# Fitting a nanobody to a charged helix of PYL12

How does a binder cover a surface that is both oily and positively charged? On the abscisic acid receptor PYL12, arginine and lysines share a helix with isoleucine, methionine and phenylalanine, and burying the hydrophobic groups also takes water away from the charges. All structures here were computed, and computation, not experiment, decided whether each change strengthened, weakened or maintained binding.

The target sequence: MKGSKELQRHPKTEAMKNQYHTSQLSSNQCGSSLVQTIDAPLPLVWSIIRRFDNPQAYKLFVKSCKLRSGNGGIGSVREVMVVSGLPAATSTERLDELDDECHVMMISIIGGDHRLVNYRSTTTLHEISEEGMNGGKTEVVESYVVDVPAGNSKEDTCCFANMIIGCNLRSLARITEKMAKFHL

The starting nanobody, our first lead: EVQLVESGGGLVQPGGSLRLSCAASGFTLSSSDNSWVRQAPGKGLEWIGEIYIFGLIIYNPSLKSLVTISRDNSKNTLYLQMNSLRAEDTATYYCTADKEDDSGYRDEDDYWGQGTTVTVSS

Here is the predicted structure of the unmutated complex.
Amino acid sequence: MKGSKELQRHPKTEAMKNQYHTSQLSSNQCGSSLVQTIDAPLPLVWSIIRRFDNPQAYKLFVKSCKLRSGNGGIGSVREVMVVSGLPAATSTERLDELDDECHVMMISIIGGDHRLVNYRSTTTLHEISEEGMNGGKTEVVESYVVDVPAGNSKEDTCCFANMIIGCNLRSLARITEKMAKFHL
Amino acid sequence: EVQLVESGGGLVQPGGSLRLSCAASGFTLSSSDNSWVRQAPGKGLEWIGEIYIFGLIIYNPSLKSLVTISRDNSKNTLYLQMNSLRAEDTATYYCTADKEDDSGYRDEDDYWGQGTTVTVSS
Repeated sequence: MKGSKELQRHPKTEAMKNQYHTSQLSSNQCGSSLVQTIDAPLPLVWSIIRRFDNPQAYKLFVKSCKLRSGNGGIGSVREVMVVSGLPAATSTERLDELDDECHVMMISIIGGDHRLVNYRSTTTLHEISEEGMNGGKTEVVESYVVDVPAGNSKEDTCCFANMIIGCNLRSLARITEKMAKFHL
Repeated sequence: EVQLVESGGGLVQPGGSLRLSCAASGFTLSSSDNSWVRQAPGKGLEWIGEIYIFGLIIYNPSLKSLVTISRDNSKNTLYLQMNSLRAEDTATYYCTADKEDDSGYRDEDDYWGQGTTVTVSS
């Protein structure tokens, strides 16, 4: 590979990943972590992800979103309408944590007509720099924990969640990479 | 030869609507991802959105409420519907299509049309 440079990760990054993405699952829960590398600056990526009132900016399965309470800050609740074709129509979600300095966002799903019971997610962003050649890249880590009631499959629950998160993170990557390509 | 030709631009009053077209020849639009991009006078390029080969559409979040992208595969034509136009939407609008082979070349990786100019003015 011509001109390839080794990516550098900040030691604080590993501590944050251990703090936010190491889950202890009870026997009636499942969870996973997904990682997406994005060829766009962290501030741009964060500017999209942090908008609790506008998940449809990058989330493919959101038809519309309205704040039910709050102003978009911690404690706010959003009502999400889901696109046709999924086994769900609505989701009620609460913003549990939003840290603009450390780029941490935590969300709980607290209601809706879907199979995700007590779903909680944590998203963190981390800057990745290639030594001397490229501008900053962003690593997005999203992990979750969800309950699996008796009679439900852990494998099916996590497969569904991983598919949704994966699609949304790839969409985020494409959108922000396109925005960054033109240096707006 | 490969060609993208935009049309449908012109003068429109604020609050008006326009539908832009991008007719492709020499290749099949649906065999690649297709995008709309605009450039306001004296400004840089702004990505509007993209339709993937499977029909999935993504938008620049700041423009999503103002525009709708569609593609008519039988006419090999990409469309951009714009509504509630404002003076700040004055720009030259371009369509693009990814080349079939992503060999890593940057500005040469996409096909571009010549652009169609939209002017929003009273």

Numbering runs sequentially along each chain, without an antibody scheme. Changed residues always belong to the binder, and the partners they touch to the target.

## Ile58 to Leu and Asp98 to Glu

Ile58, in CDR2, lay against the target's Arg174 and Ile175, while Asp98, in CDR3, formed a salt bridge with Arg174. This mutant ranked far better and became the current lead. Leu58 kept the same partners, Glu98 bridged both Arg174 and Lys178, and the binder's Glu50 and Tyr52 gained contacts with Arg174. Glutamate's longer reach may have helped, though neither change was tested alone.

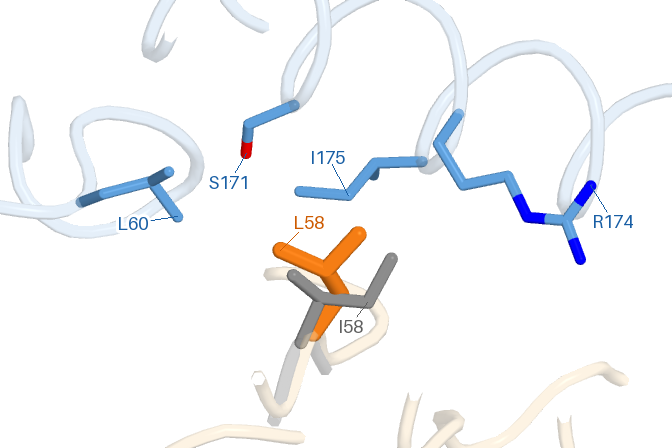
Ile58 to Leu near Arg174 and Ile175, with the old side chain gray, the new one orange and target residues blue. In every panel, a dashed line is a polar contact in that particular model; only those that persist from model to model count as bonds in the text.

## Glu98 to Leu, Arg106 to Asn and Asp107 to Glu

Within CDR3, Glu98 held its bridges, Arg106 had no regular partner and Asp107 grazed Lys181. The changes were expected to hurt greatly. None of the replacements engaged the target steadily, so the likely cost was bridges lost with nothing in return.

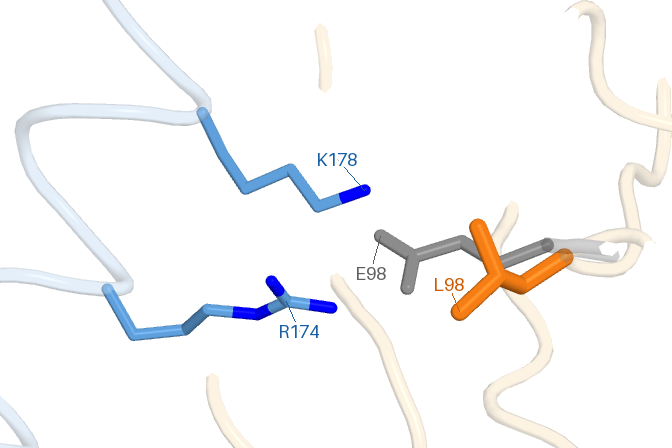
Glu98 to Leu beside target Arg174 and Lys178.

## Leu56 to Asp and Glu98 to Ala

Leu56, in CDR2, rested on the target's Leu60, and Glu98 paired with Arg174 and Lys178. The mutant ranked far worse. Both positions lost contact, and the binder's Asp33 and Glu50 stopped bridging Arg174, suggesting that packing and charge pairing suffered together.

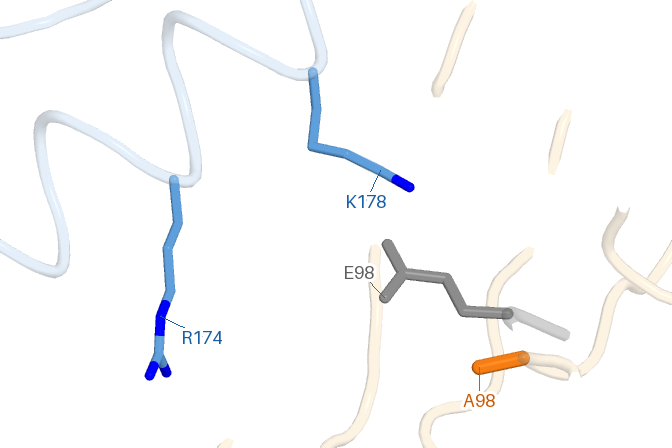
Glu98 to Ala beside target Arg174 and Lys178.

## Glu50 to Trp, Leu58 to Gln and Glu98 to Asp

Glu50, in CDR2, bridged Arg174 and Lys178 alongside Glu98, while Leu58 covered Arg174 and Ile175. A far worse ranking followed. The binder shifted, with Trp50 on Lys178 and Phe182, Gln58 on Met179 and Asp98 bridging only Lys178. Framework Val37 and Leu45 left the target's Phe182, perhaps displaced by the bulky tryptophan.

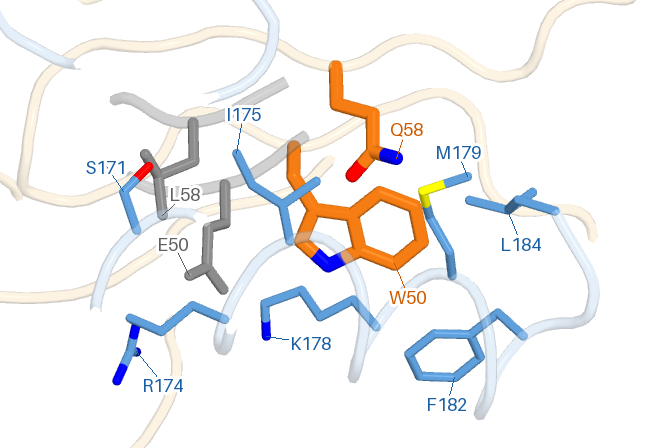
Glu50 to Trp and Leu58 to Gln near target Lys178, Met179 and Phe182.

## Tyr52 to Arg, Leu56 to Pro and Leu58 to Lys

In CDR2, Tyr52 hydrogen-bonded to Arg174, and the leucines covered Leu60, Arg174 and Ile175. This combination ranked far worse and could not be placed reliably. Arg174 may have repelled the added positive charges, and proline may have strained the loop.

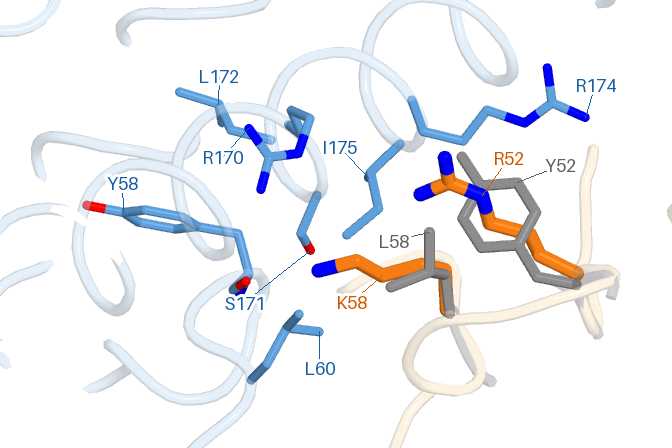
Leu58 to Lys and Tyr52 to Arg, overlaid on the earlier pose near target Arg170 and Arg174.

## Glu50 to Leu and Leu58 to Ile

Glu50 paired with Arg174 and Lys178, and Leu58 touched Arg174 and Ile175. These changes were expected to hurt badly. No dependable complex emerged, plausibly because leucine at 50 could not balance the target's charges.

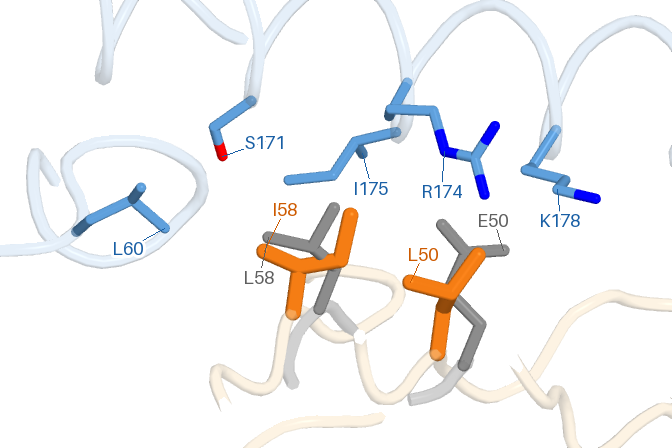
Leu58 to Ile and Glu50 to Leu near target Arg174, Ile175 and Lys178.

## Leu56 to Met, Leu58 to Glu and Asp110 to Trp

The leucines sat on Leu60, Arg174 and Ile175, and Asp110, in CDR3, bridged Lys181. The mutant ranked far worse. Met56 moved onto Arg174, while Glu58 kept the old packing, bridged Arg174 and hydrogen-bonded to Ser171. However, the binder's Asp33 and Glu50 lost their Arg174 bridges, and Trp110 only brushed Lys181. The new acid may have competed with the existing ones.

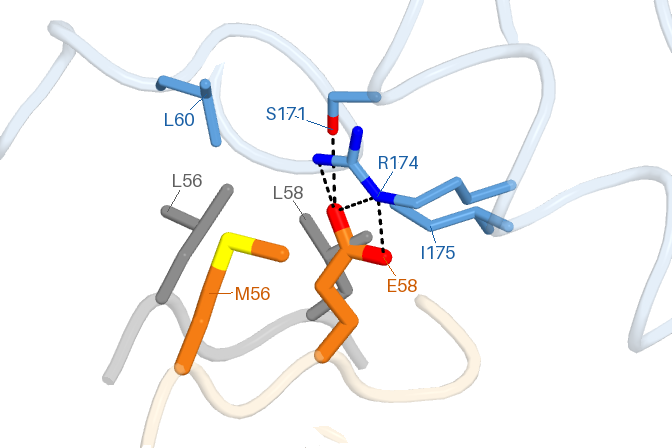
Leu58 to Glu and Leu56 to Met near target Ser171 and Arg174.

## Ser35 to Lys and Asp107 to Asn

Ser35, in CDR1, lightly touched Lys178, as Asp107 did Lys181. This pair ranked far worse, with no trustworthy placement. Putting one lysine beside another probably caused repulsion.

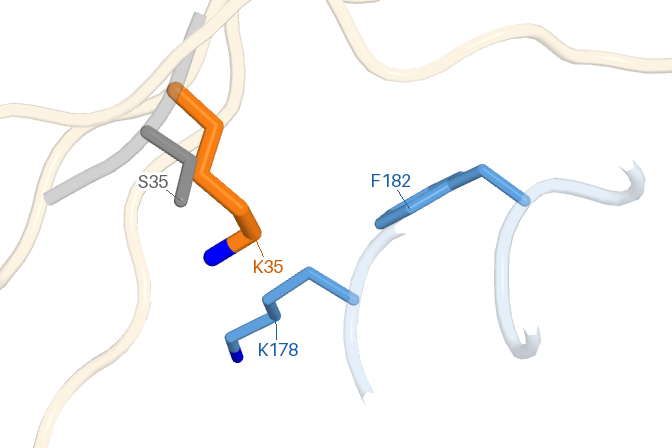
Ser35 to Lys beside target Lys178 and Phe182.

## Glu50 to Tyr and Leu56 to Lys

Glu50 bridged Arg174 and Lys178, and Leu56 met Leu60. Replacing them was expected to hurt greatly, and the binding geometry became uncertain. Removing an acid while adding a base probably suited this positive surface poorly.

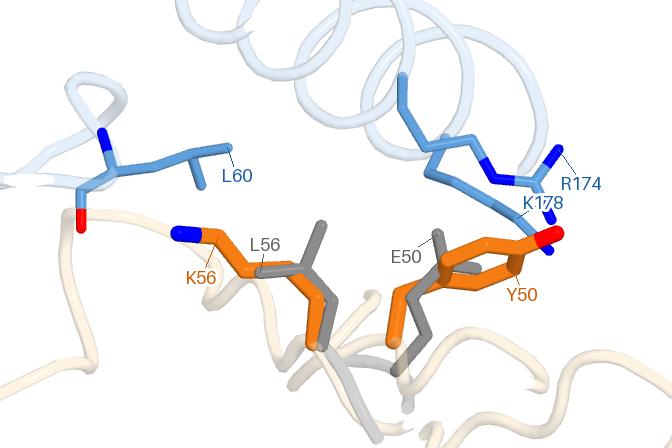
Glu50 to Tyr and Leu56 to Lys, overlaid on the earlier pose near target Leu60, Arg174 and Lys178.

## Glu50 to Tyr and Leu58 to Val

Both original residues touched Arg174, with Glu50 also reaching Lys178 and Leu58 reaching Ile175. The mutant ranked far worse and found no reliable position. No base was added here, which pointed toward the change at 50 as a shared problem.

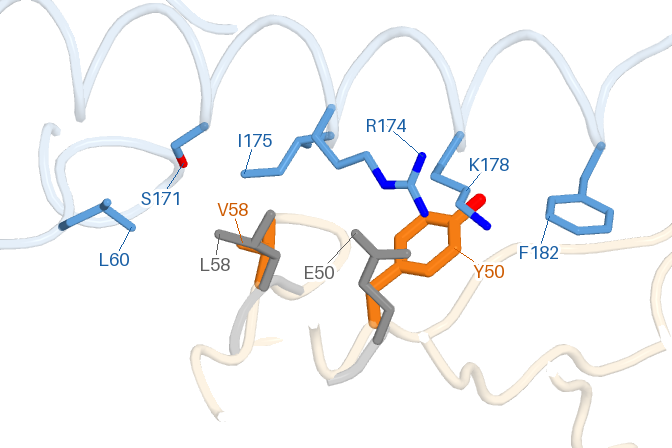
Leu58 to Val and Glu50 to Tyr, overlaid on the earlier pose near target Arg174, Ile175 and Lys178.

## Ser35 to Arg and Glu98 to Ala

Ser35 skimmed Lys178, which Glu98 bridged along with Arg174. The expected harm was large, and the modelled arrangement was unreliable. Arginine may have crowded and repelled Lys178 just as a balancing acid disappeared.

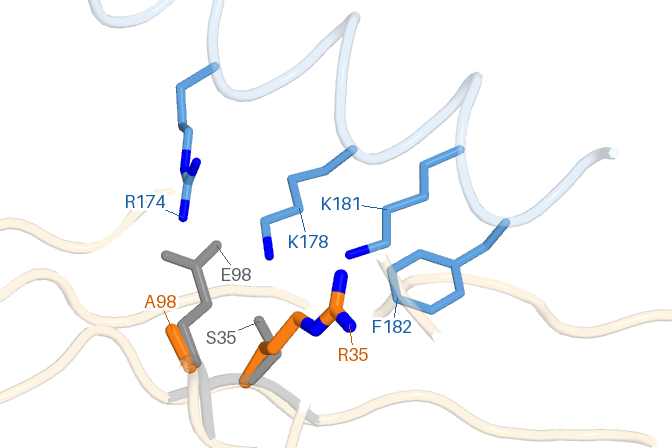
Glu98 to Ala and Ser35 to Arg, overlaid on the earlier pose near target Arg174 and Lys178.

## Asp33 to Gln and Glu98 to His

Asp33, in CDR1, shared Arg174 with Glu98, which also held Lys178. This mutant ranked far worse, leaving no credible interface to inspect. Removing both acids at once may have left too much positive charge unpaired.

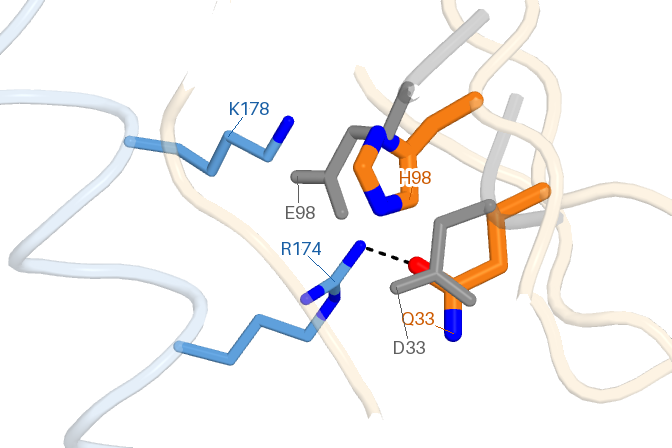
Glu98 to His and Asp33 to Gln beside target Arg174 and Lys178.

## Leu56 to Phe, Leu58 to Asn and Tyr59 to Phe

The leucines contacted Leu60, Arg174 and Ile175, and their CDR2 neighbor Tyr59 grazed Ala57 and Ile175. Together the changes ranked far worse. Phe56 had no stable partner, Asn58 kept Ile175 but traded Arg174 for a hydrogen bond to Ser171, and Phe59 brushed Ile175. The polar contact apparently did not repay the lost packing.

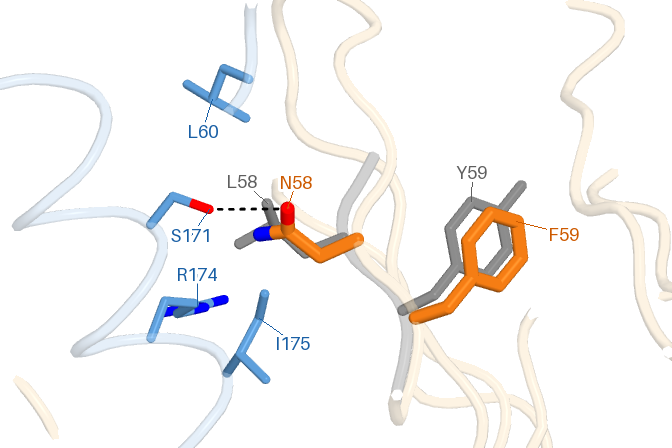
Leu58 to Asn and Tyr59 to Phe near target Ser171 and Ile175.

## Tyr52 to Ala, Leu58 to Phe and Glu98 to Met

All three original residues engaged Arg174, with Leu58 also on Ile175 and Glu98 on Lys178. The ranking hardly moved, and the current lead stayed. Ala52 scarcely reached Arg174 and Met98 had no lasting contact, but Phe58 spread across Ser171, Arg174 and Ile175. Broader packing may have offset the missing bridges; Glu98 was evidently dispensable in this setting.

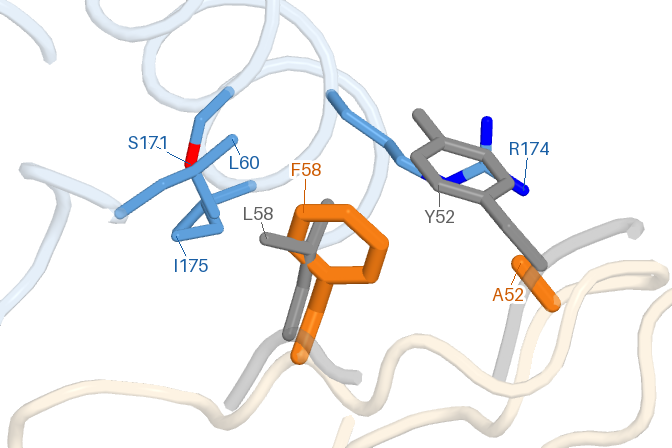
Leu58 to Phe and Tyr52 to Ala near target Ser171, Arg174 and Ile175.

## Asp33 to Ala, Tyr52 to Leu and Glu108 to Ser

Asp33 bridged Arg174, Tyr52 hydrogen-bonded to it, and Glu108, in CDR3, had no regular partner. This mutant ranked better and became the current lead. Ala33 and Leu52 only grazed Arg174, and Ser108 remained unengaged, so the contacts did not explain the gain. Perhaps the binder's Glu50 and Glu98 already satisfied that arginine.

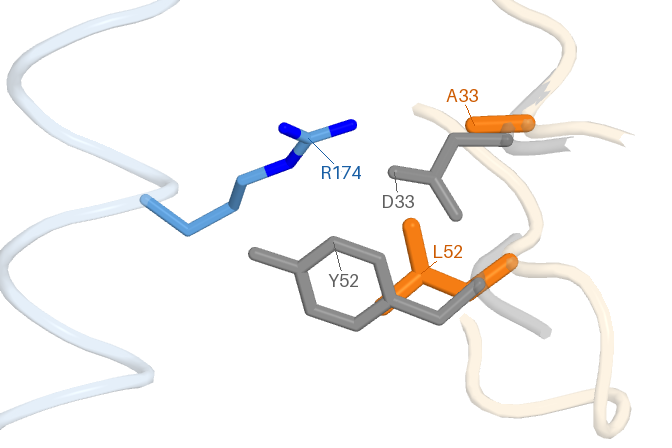
Tyr52 to Leu and Asp33 to Ala beside target Arg174.

## Ser35 to Met, Leu56 to Val and Tyr59 to Lys

Ser35 brushed Lys178, Leu56 rested on Leu60, and Tyr59 skimmed Ala57 and Ile175. Against the current lead, the mutant ranked worse. Met35 settled against Lys178 and Phe182, but Val56 hardly reached Leu60, Lys59 only grazed Ile175, and framework Lys64 lost its hydrogen bond to the target's Gln56 backbone. The losses seemingly outweighed the added packing.

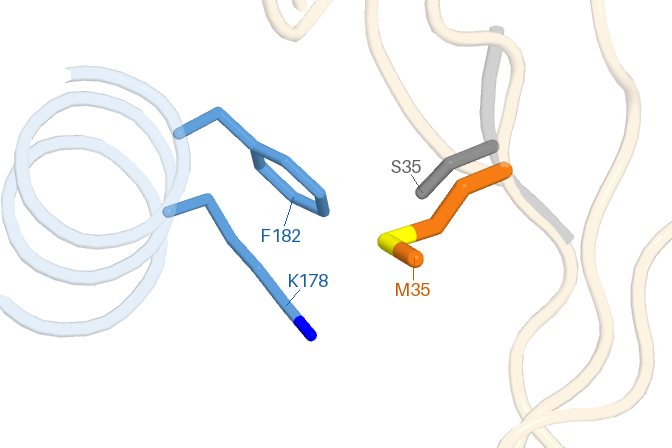
Ser35 to Met beside target Lys178 and Phe182.

## Ser32 to Leu, Arg106 to Ser and Asp110 to Glu

Ser32, in CDR1, and Arg106 lacked steady partners, while Asp110 bridged Lys181. Predicted binding was essentially unchanged, so the current lead remained. Leu32 and Ser106 stayed unengaged, Glu110 kept the bridge, and the binder's Glu98 also reached Lys181. Either acid seemed to serve at 110.

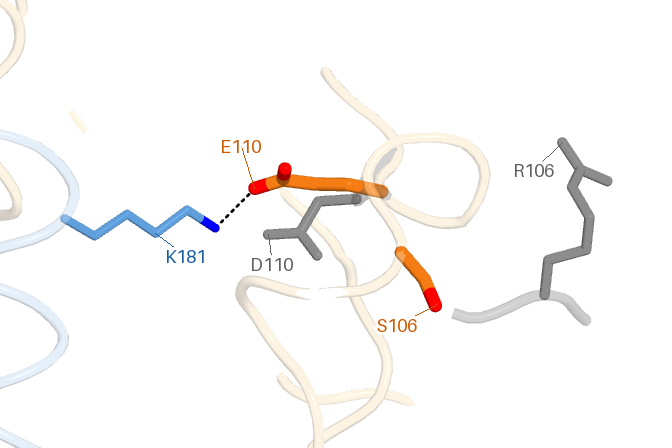
Asp110 to Glu and Arg106 to Ser, with target Lys181.

## Glu50 to Gly, Leu56 to Ala and Asp110 to Gly

Glu50 held Arg174 and Lys178, Leu56 covered Leu60, and Asp110 paired with Lys181. Trimming them was expected to hurt severely. No convincing complex formed in the model, probably because several anchors vanished together.

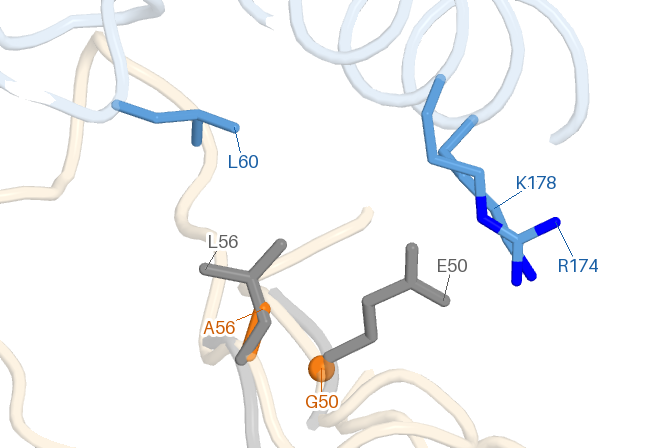
Glu50 to Gly and Leu56 to Ala, overlaid on the earlier pose near target Leu60, Arg174 and Lys178.

## The resulting design and what PYL12 wants

The best design carried Ile58 to Leu, Asp98 to Glu, Asp33 to Ala, Tyr52 to Leu and Glu108 to Ser. It ranked far better than the start, with a confidently predicted interface.

Its sequence: EVQLVESGGGLVQPGGSLRLSCAASGFTLSSSANSWVRQAPGKGLEWIGEILIFGLILYNPSLKSLVTISRDNSKNTLYLQMNSLRAEDTATYYCTAEKEDDSGYRDSDDYWGQGTTVTVSS

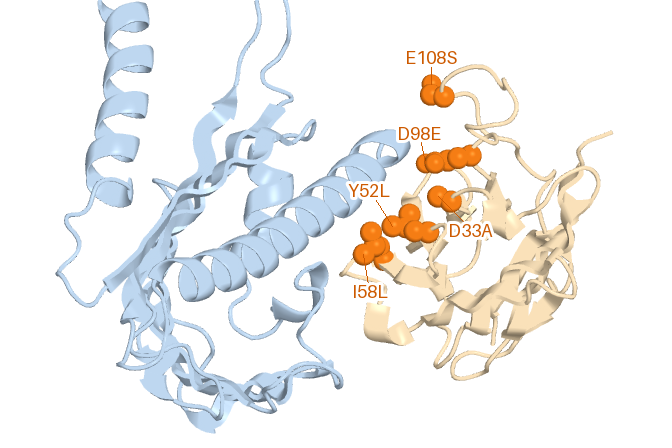
The final complex, with the target pale blue, the binder pale orange and changed side chains as orange spheres.

The predictions favored well-placed acids facing the target's charges: glutamates at binder positions 50 and 98 for Arg174 and Lys178, and either acid at 110 for Lys181. Every mutant lacking Glu50 ranked far worse, although each carried other changes. Glu98 was replaceable in one combination, and positions 33 and 52 did not need polar side chains.

Around those charges, the predictions favored hydrophobic cover, with leucine at 56 on the target's Leu60 and leucine, or possibly phenylalanine, at 58 over Arg174 and Ile175. The framework, never varied, supplied the rest: Val37, Leu45, Trp47 and Trp112 surrounded the target's Phe182, Trp47, Asn60 and Pro61 met its Met179, and Lys64 held its Gln56 backbone. The models disfavored combinations that put positive charge near the basic helix, enlarged position 35, made position 58 polar or gave up the contact with Leu60.